The target is a VOC domain-containing protein.

Target sequence: MKNVTVSWFEIPVQNMERAIAFYETVFDCKLHRQQMGEIDMAWFPWDEAGKGAGGSLVKNDEFYLPSADGVQIYFSSENVDTEIAKVGKAGGKVLSPKKEIAPDIGFMALFMDTEGNRISLHSNQ

Starting nanobody, numbered sequentially rather than by an antibody scheme: QVQLVESGGALVQPGGSLRLSCAASGFTSRIKLIRWYRQAPGKEREWVAGMFVIGGLISYEDSVKGRFTISRDDARNTVYLQMNSLKPEDTAVYYCNVFSGEDYWGQGTQVTVSS

The predicted pose of the binder on its target:
């Protein structure tokens, strides 16, 4: 049986500066800009030795379009209330406040970022 | 201890070909982005071609599309730029750039296209 994992995630954006400000506020982190031709990127902090995939915000009008109806990314959190409490003031919209998924599965919350992407959070408490 | 060493720059006639190499050593983290830039006298450095290693995305500046090809030899830890149908406008110092947590630059190799 083959193990399937994510190597890299990308969140499409229309306004990179606005999106950076939003995610830096919500996750209390610093994103790092990188560019490759017309592809503009902002990389999330990533510990390559740790668990999980790295990823970036990405802007390129040819290939990347924000959507509320697309693939769901679940960011890990110690407690999803921490991030959710910041979403509104950062310019996004809370779509689902913290709720329990099931015993031993943990909690989730949903928000819409400033670009129109639907994003999920997961925590064990 | 990270080093990028470009080679392969030469004087060539219009319509000619060159292959530039960028030998990378000393990296302790996975290389994530590989890019070629060029700088003509009196001009700003401009992006030419790039490769996003994880996703395999390759992109080129419009004026070199179809003439230049970026590639990588993982076994030799070397990046290439194949340059075909060279024009006088391609005359520049060509720089290899690698991102692996931070940006690293080579010293450049001179390409001159002149009849």
């Amino acid at each position: 049986m083959k193990n399937v994992t994510v190597s890299w995630f990308e969140i499409p954006v229309q306004n990179m500066e606005r999106a950076i400000a939003f995610y830096e506020t919500v996750f209390d982190c610093k994103l790092h800009r990188q560019q490759m031709g017309e592809i503009d990127m902002a990389w999330f902090p990533w510990d390559e030795a740790g668990k999980g995939a790295g990823g970036s915000l990405v802007k390129n009008d040819e290939f990347y379009l924000p959507s509320a109806d697309g693939v769901q990314i679940y960011f890990s959190s110690e407690n999803v209330d921490t991030e959710i409490a910041k979403v509104g003031k950062a310019g996004g919209k809370v779509l689902s406040p913290k709720k329990e998924i099931a015993p031993d599965i943990g909690f989730m919350a949903l928000f819409m970022d400033t670009e129109g992407n639907r994003i999920s959070l997961h925590s064990n408490q | 201890q990270v080093q990028l060493v470009e080679s392969g720059g030469a004087l060539v006639q219009p319509g000619g070909s060159l292959r530039l190499s960028c030998a990378a050593s000393g990296f302790t983290s996975r290389i994530k982005l590989i890019r070629w830039y060029r700088q003509a006298p009196g001009k700003e450095r401009e992006w030419v071609a790039g490769m996003f290693v994880i996703g395999g995305l390759i992109s080129y500046e419009d004026s070199v599309k179809g003439r230049f090809t970026i590639s990588r030899d993982d076994a030799r830890n070397t990046v290439y730029l194949q340059m075909n149908s060279l024009k006088p406008e391609d005359t520049a110092v060509y720089y290899c750039n690698v991102f692996s947590g931070e940006d690293y630059w080579g010293q450049g190799t001179q390409v001159t296209v002149s009849s």

The structures and binding effects described here, however plausible, are computed rather than measured.

Trial 1 makes Arg30Pro+Leu57Gly in the nanobody. Arg30, in CDR1, grazes target Glu48, while Leu57, in CDR2, rests on target Met36 and Ile39. The pair is disfavored by the calculation, so the starting design remains the baseline. No reliable binding mode emerges, perhaps because glycine gives up a hydrophobic contact or proline constrains CDR1.

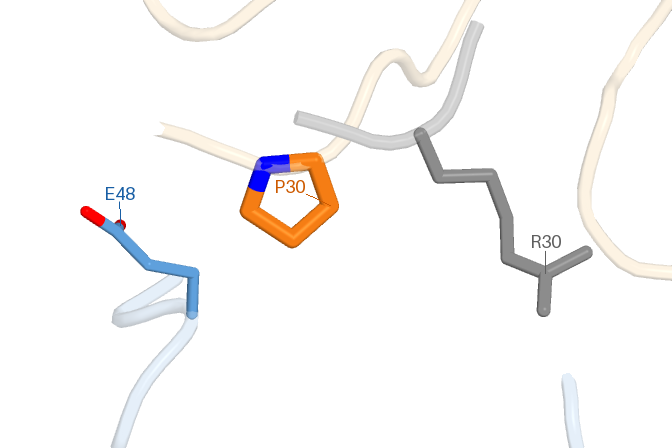
Arg30Pro beside target Glu48, with the old side chain in gray, the new one in orange and the target in blue. These views use one predicted model apiece and draw its polar contacts as dashes; the description keeps to bonds found in a majority of the models.

Trial 2 is Phe52Met+Phe99Trp. In CDR2, Phe52 lies against target Trp8, Met36 and Trp43; in CDR3, Phe99 meets target Gln34 and Trp43. The calculation favors this variant, which becomes the baseline. Met52 holds on to target Trp8 and Met36, and Trp99 adds target His32 to its position's contacts. The larger ring may offset the loss of a hydrogen bond between binder Asp103 and target Gln34, though either mutation could supply the gain.

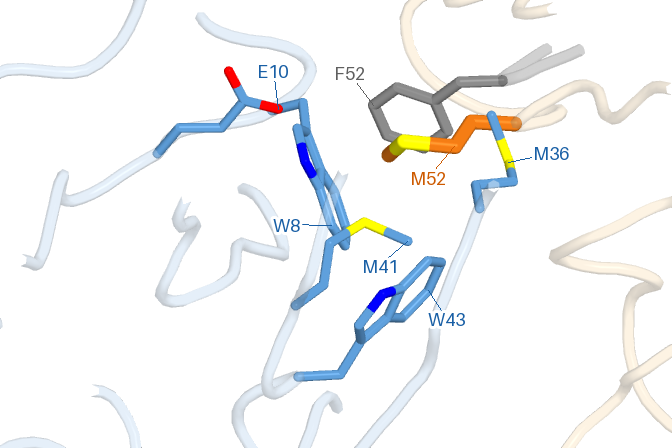
Phe52Met among target Trp8, Met36, Met41 and Trp43.

Trial 3 combines Leu33Phe+Met52Leu. Leu33, in CDR1, nestles against target Gln34, Met41 and Trp43, and Met52 against target Trp8 and Met36. The combination is strongly disfavored and cannot be placed on the target with confidence. Both positions stay hydrophobic, which suggests a problem of shape.

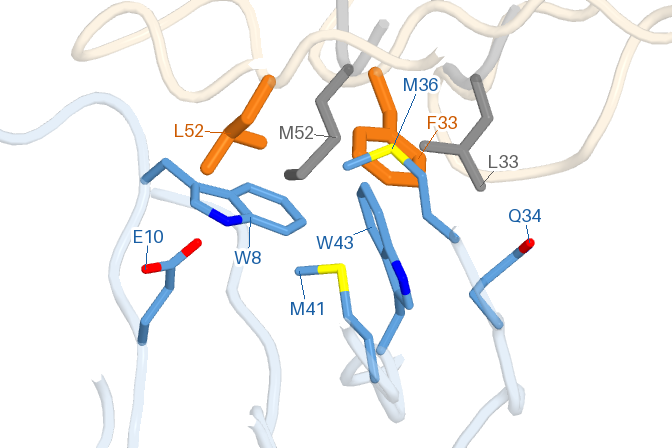
Leu33Phe+Met52Leu with target Trp8, Gln34, Met36, Met41 and Trp43.

Trial 4 introduces Arg30Asp+Lys32Pro+Leu33Phe+Trp99Phe. Arg30 contacts target Glu48, and Lys32 forms a salt bridge to it while lying along target Trp43 and Trp46. Leu33 and Trp99 share target Gln34 and Trp43. The calculation heavily disfavors the set. No dependable complex results; removing two positive charges and adding a negative one near a glutamate is one plausible cause.

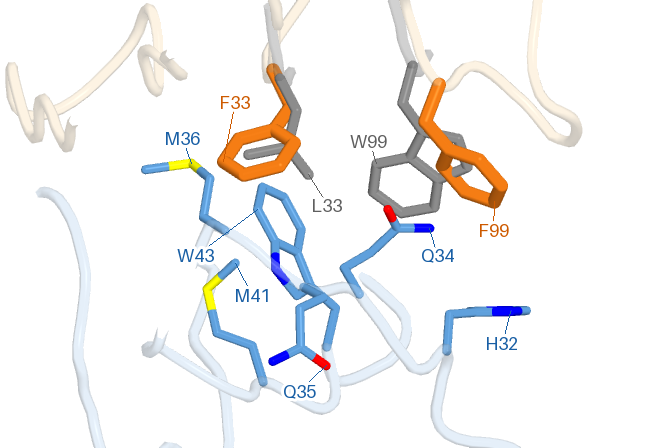
Leu33Phe+Trp99Phe laid onto the earlier design's pose, near target His32, Gln34, Met41 and Trp43.

Trial 5 tests Arg35Val+Gly50Val. Binder Arg35 hydrogen-bonds to target Gln34 and the backbone of target Gln35, and leans on target Met36, which Gly50 of CDR2 only brushes. This pair is strongly disfavored, and its placement is uncertain. A valine side chain cannot make those hydrogen bonds, and added bulk at position 50 may crowd the methionine.

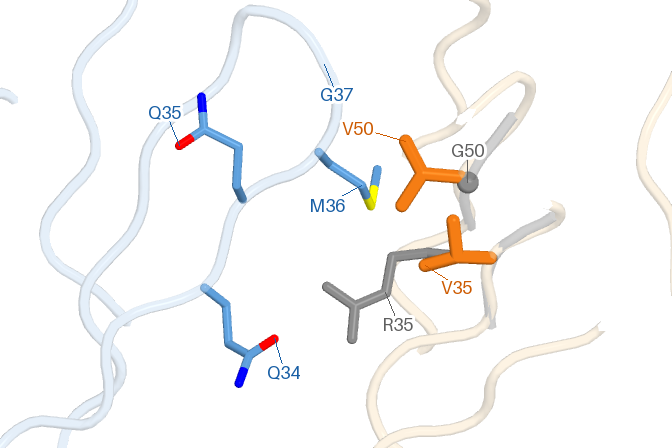
Arg35Val+Gly50Val overlaid on the earlier design's pose, with target Gln34, Gln35, Met36 and Gly37.

Trial 6 alters CDR2 with Ile54Pro+Ser59Trp. Ile54 sits against target Trp8 and Trp46, while Ser59 scarcely reaches target Met36 and Ile39. Favored by the calculation, both mutations join the baseline. Pro54 touches target Trp8, Trp43 and Trp46, and Trp59 covers target Met36 and Ile39, although binder Met52 and Leu57 let go of that methionine. Proline's ring often stacks well on aromatics and tryptophan offers far more nonpolar surface than serine, so both may contribute.

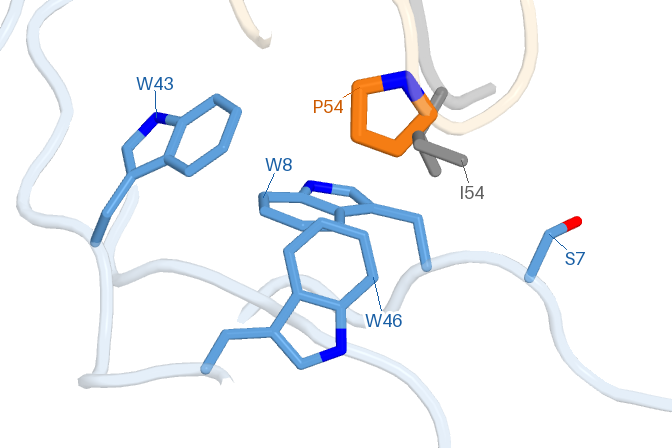
Ile54Pro beside target Ser7, Trp8, Trp43 and Trp46.

Trial 7 brings Arg30Ile+Met52Ile+Gly101Asp+Asp103Asn. Arg30 contacts target Glu48, and Met52 now meets target Trp8 and Trp43. In CDR3, Gly101 has no consistent partner and Asp103 skims target Gln34. The calculation favors the set, and all four mutations are carried forward. Ile30 adds target Trp46 and Ile52 adds target Met41, while the CDR3 changes make no new contacts. Fuller hydrophobic packing is the likely reason, though no mutation is tested alone.

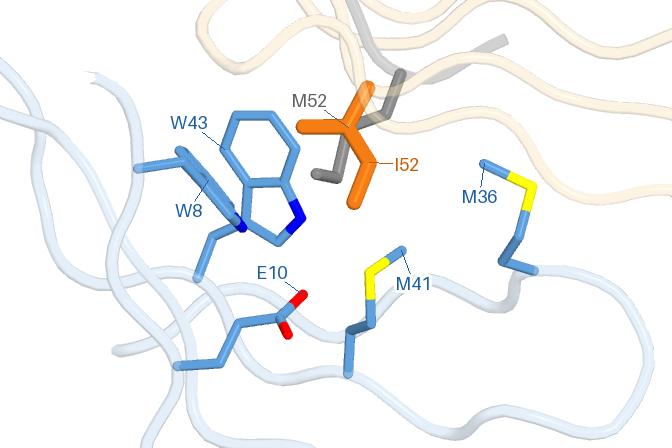
Met52Ile among target Trp8, Met36, Met41 and Trp43.

Trial 8 is Lys32Tyr+Pro54Tyr. Both original residues touch target Trp43 and Trp46, and Pro54 also meets target Trp8. The variant is strongly disfavored. Tyr32 retains both tryptophans, but Tyr54 keeps only target Trp46, and binder Leu33 parts from target Met41. Tyrosine may be unable to settle where the compact proline fits.

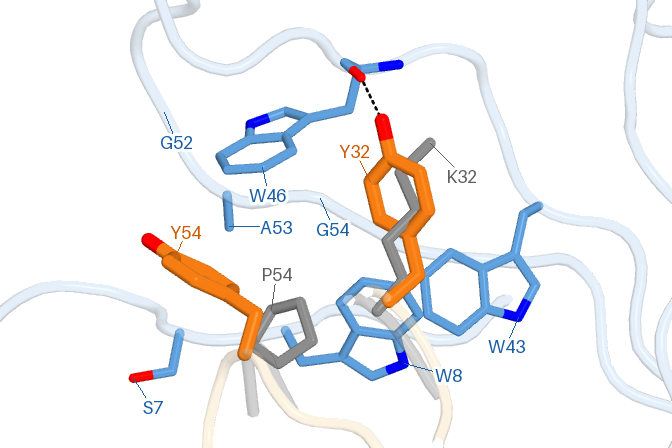
Lys32Tyr+Pro54Tyr with target Trp8, Trp43 and Trp46.

Trial 9 makes Gly50Glu+Leu57Pro. Gly50 lightly touches target Met36, and Leu57 now just skims target Trp8 and Glu10. The calculation disfavors the pair by a wide margin and finds no convincing binding mode. Glutamate may force a charge against nonpolar surface, while proline could distort the backbone of CDR2.

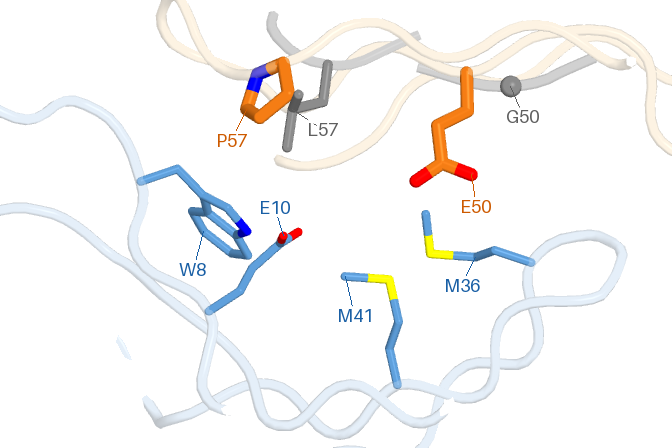
Gly50Glu+Leu57Pro near target Trp8, Glu10, Met36 and Met41.

Trial 10 combines Leu33Lys+Ile52Leu+Gly55Arg+Asn103Asp. Leu33 and Ile52 share target Met41 and Trp43; Gly55 grazes target Ser7 and Trp8, and Asn103 grazes target Gln34. These mutations are heavily disfavored, leaving no trustworthy complex to inspect. Burying a lysine in the hydrophobic patch is a likely cost, but it cannot be separated from the other changes.

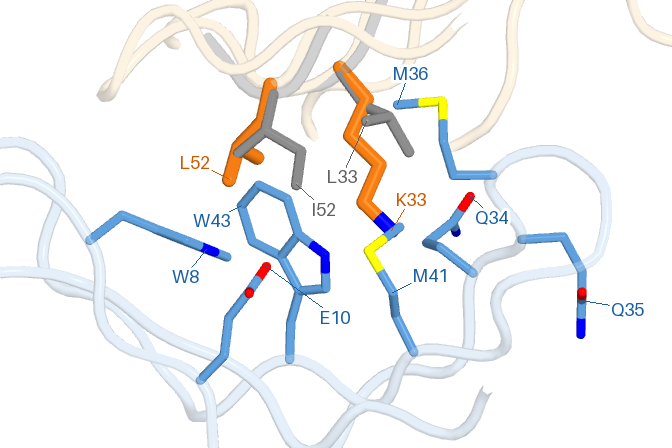
Leu33Lys+Ile52Leu laid onto the earlier design's pose, with target Trp8, Gln34, Met41 and Trp43.

Trial 11 tests Lys32Ile+Pro54Tyr+Gly55Leu+Trp99Leu. Lys32 and Pro54 lie against the target's tryptophans, Gly55 is at the edge of target Ser7 and Trp8, and Trp99 covers target His32, Gln34 and Trp43. The calculation strongly disfavors the variant. Its position is unresolved, possibly because several residues around target Trp43 change shape at once.

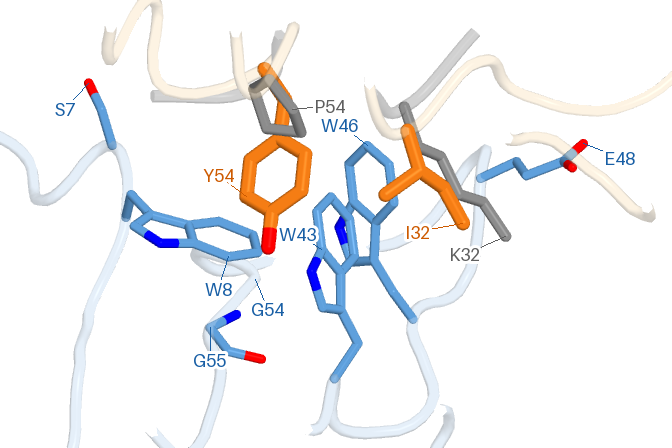
Lys32Ile+Pro54Tyr superimposed on the earlier design's pose, near target Trp8, Trp43, Trp46 and Glu48.

Trial 12 pairs Ile52Val+Pro54Tyr. Both existing residues contact target Trp8 and Trp43, with Ile52 also reaching target Met41 and Pro54 target Trp46. The pair is disfavored. Val52 keeps its tryptophans, but neither it nor binder Leu33 reaches target Met41, and Tyr54 retains only target Trp8. A shorter side chain at one site and a bulkier one at the other probably loosen the fit.

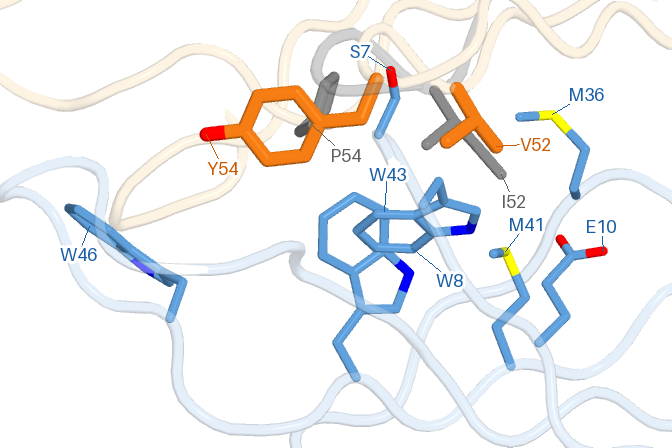
Ile52Val+Pro54Tyr with target Trp8, Met41, Trp43 and Trp46.

Trial 13, Ile52Val+Pro54Asn, changes the same residues facing the target's tryptophans and Met41. The calculation strongly disfavors it. Binder positions 33 and 52 again lose target Met41, and Asn54 touches only target Trp46. This variant differs from the previous one only at position 54, suggesting that a small polar amide suits the aromatic surface even less than tyrosine does.

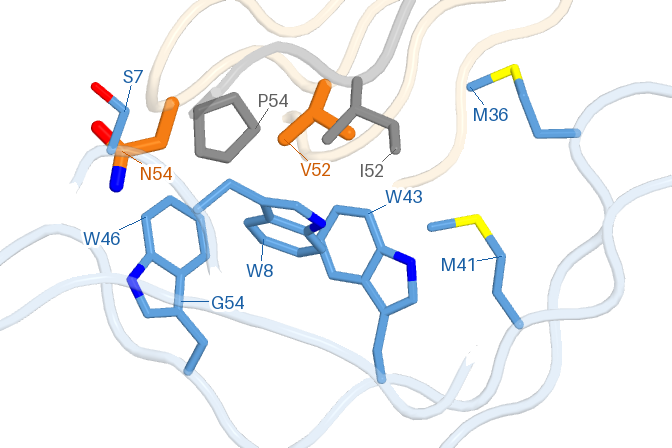
Ile52Val+Pro54Asn with target Trp8, Met41, Trp43 and Trp46.

Trial 14 introduces Trp59Ile+Trp99Leu. In the baseline, Trp59 spans target Met36, Ile39 and Phe63, and Trp99 spans target His32, Gln34 and Trp43. The exchange is sharply disfavored, and no clear binding mode is found. Smaller aliphatic side chains presumably cannot cover as much surface as the broad indole rings.

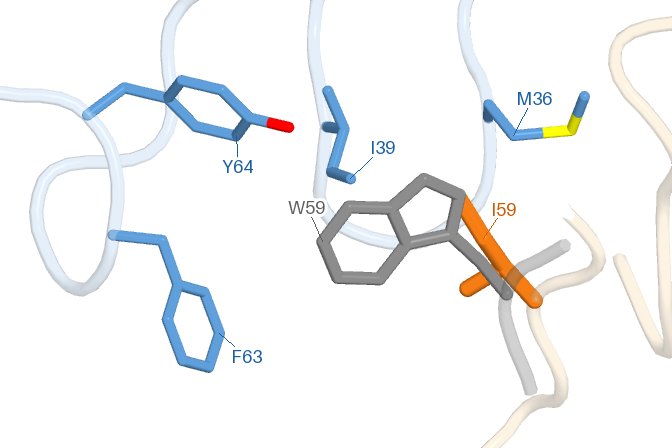
Trp59Ile beside target Met36, Ile39, Phe63 and Tyr64.

Trial 15 is Pro54Gly+Leu57Ile. Pro54 rests on target Trp8, Trp43 and Trp46, whereas Leu57 has only glancing contact with target Trp8 and Glu10. The calculation disfavors the change. Ile57 settles against target Trp8, but Gly54 merely brushes target Ser7. The new contact apparently does not repay the loss of proline's packing and rigidity.

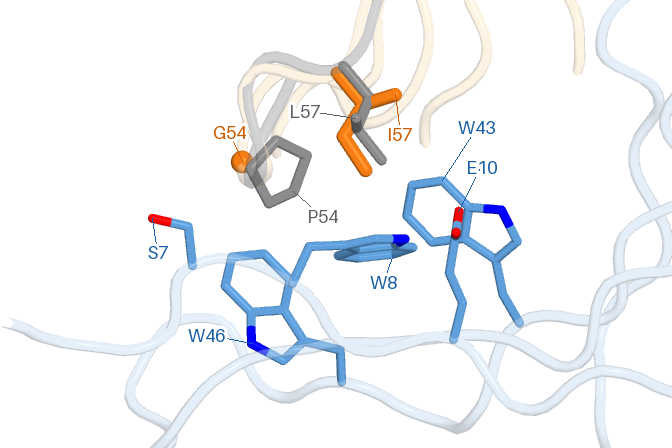
Pro54Gly+Leu57Ile near target Ser7, Trp8, Glu10, Trp43 and Trp46.

Trial 16 makes Ser29Ile+Leu33Val+Ile52Tyr+Trp99Tyr. Ser29, in CDR1, has no stable target contact; the other three surround target Trp43, with Leu33 and Ile52 also on target Met41. The set is strongly disfavored by the calculation. Without a reliable complex, contacts cannot explain the result, though resizing three closely fitted side chains may disrupt their packing.

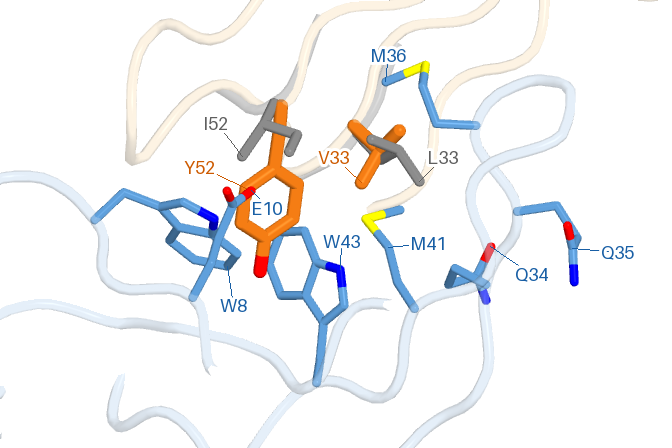
Leu33Val+Ile52Tyr laid onto the earlier design's pose, with target Trp8, Gln34, Met41 and Trp43.

The best design is the baseline set in trial 7, which carries Arg30Ile+Phe52Ile+Ile54Pro+Ser59Trp+Phe99Trp+Gly101Asp+Asp103Asn. The calculation strongly favors it over the start, with moderate confidence in the predicted interface.

Final sequence: QVQLVESGGALVQPGGSLRLSCAASGFTSIIKLIRWYRQAPGKEREWVAGMIVPGGLIWYEDSVKGRFTISRDDARNTVYLQMNSLKPEDTAVYYCNVWSDENYWGQGTQVTVSS

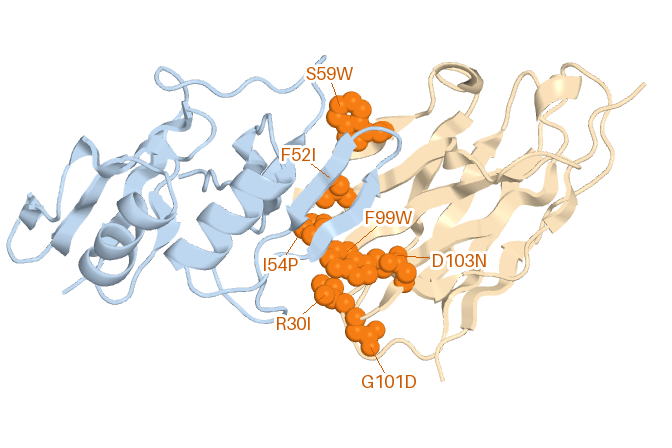
The whole final complex, with the target in pale blue, the binder in pale orange and side chains that differ from the start as orange spheres.

Against this target, the predictions favor close-fitting nonpolar contact with its Trp8, Trp43, Trp46, Met36 and Met41. On the binder, that means medium-sized aliphatic residues, Leu33 and Ile52, over target Met41 and Trp43, and a compact Pro54 among the tryptophans. Broad rings suit the flanks, with Trp59 on target Met36, Ile39 and Phe63, framework Trp47 on target Met36 and Gly37, and Trp99 on target His32, Gln34 and Trp43. Binder Ile30 and Lys32 lay their carbon chains against target Trp46, while Arg35 supplies hydrogen bonds to target Gln34 and the Gln35 backbone.

The predictions disfavor variants that resize or charge binder position 33, put leucine, valine or tyrosine at 52, replace Lys32, Arg35 or Pro54, shrink Trp59 or Trp99, or add a side chain at Gly50. Because every trial changes several residues, these preferences are inferred from combinations rather than established one position at a time.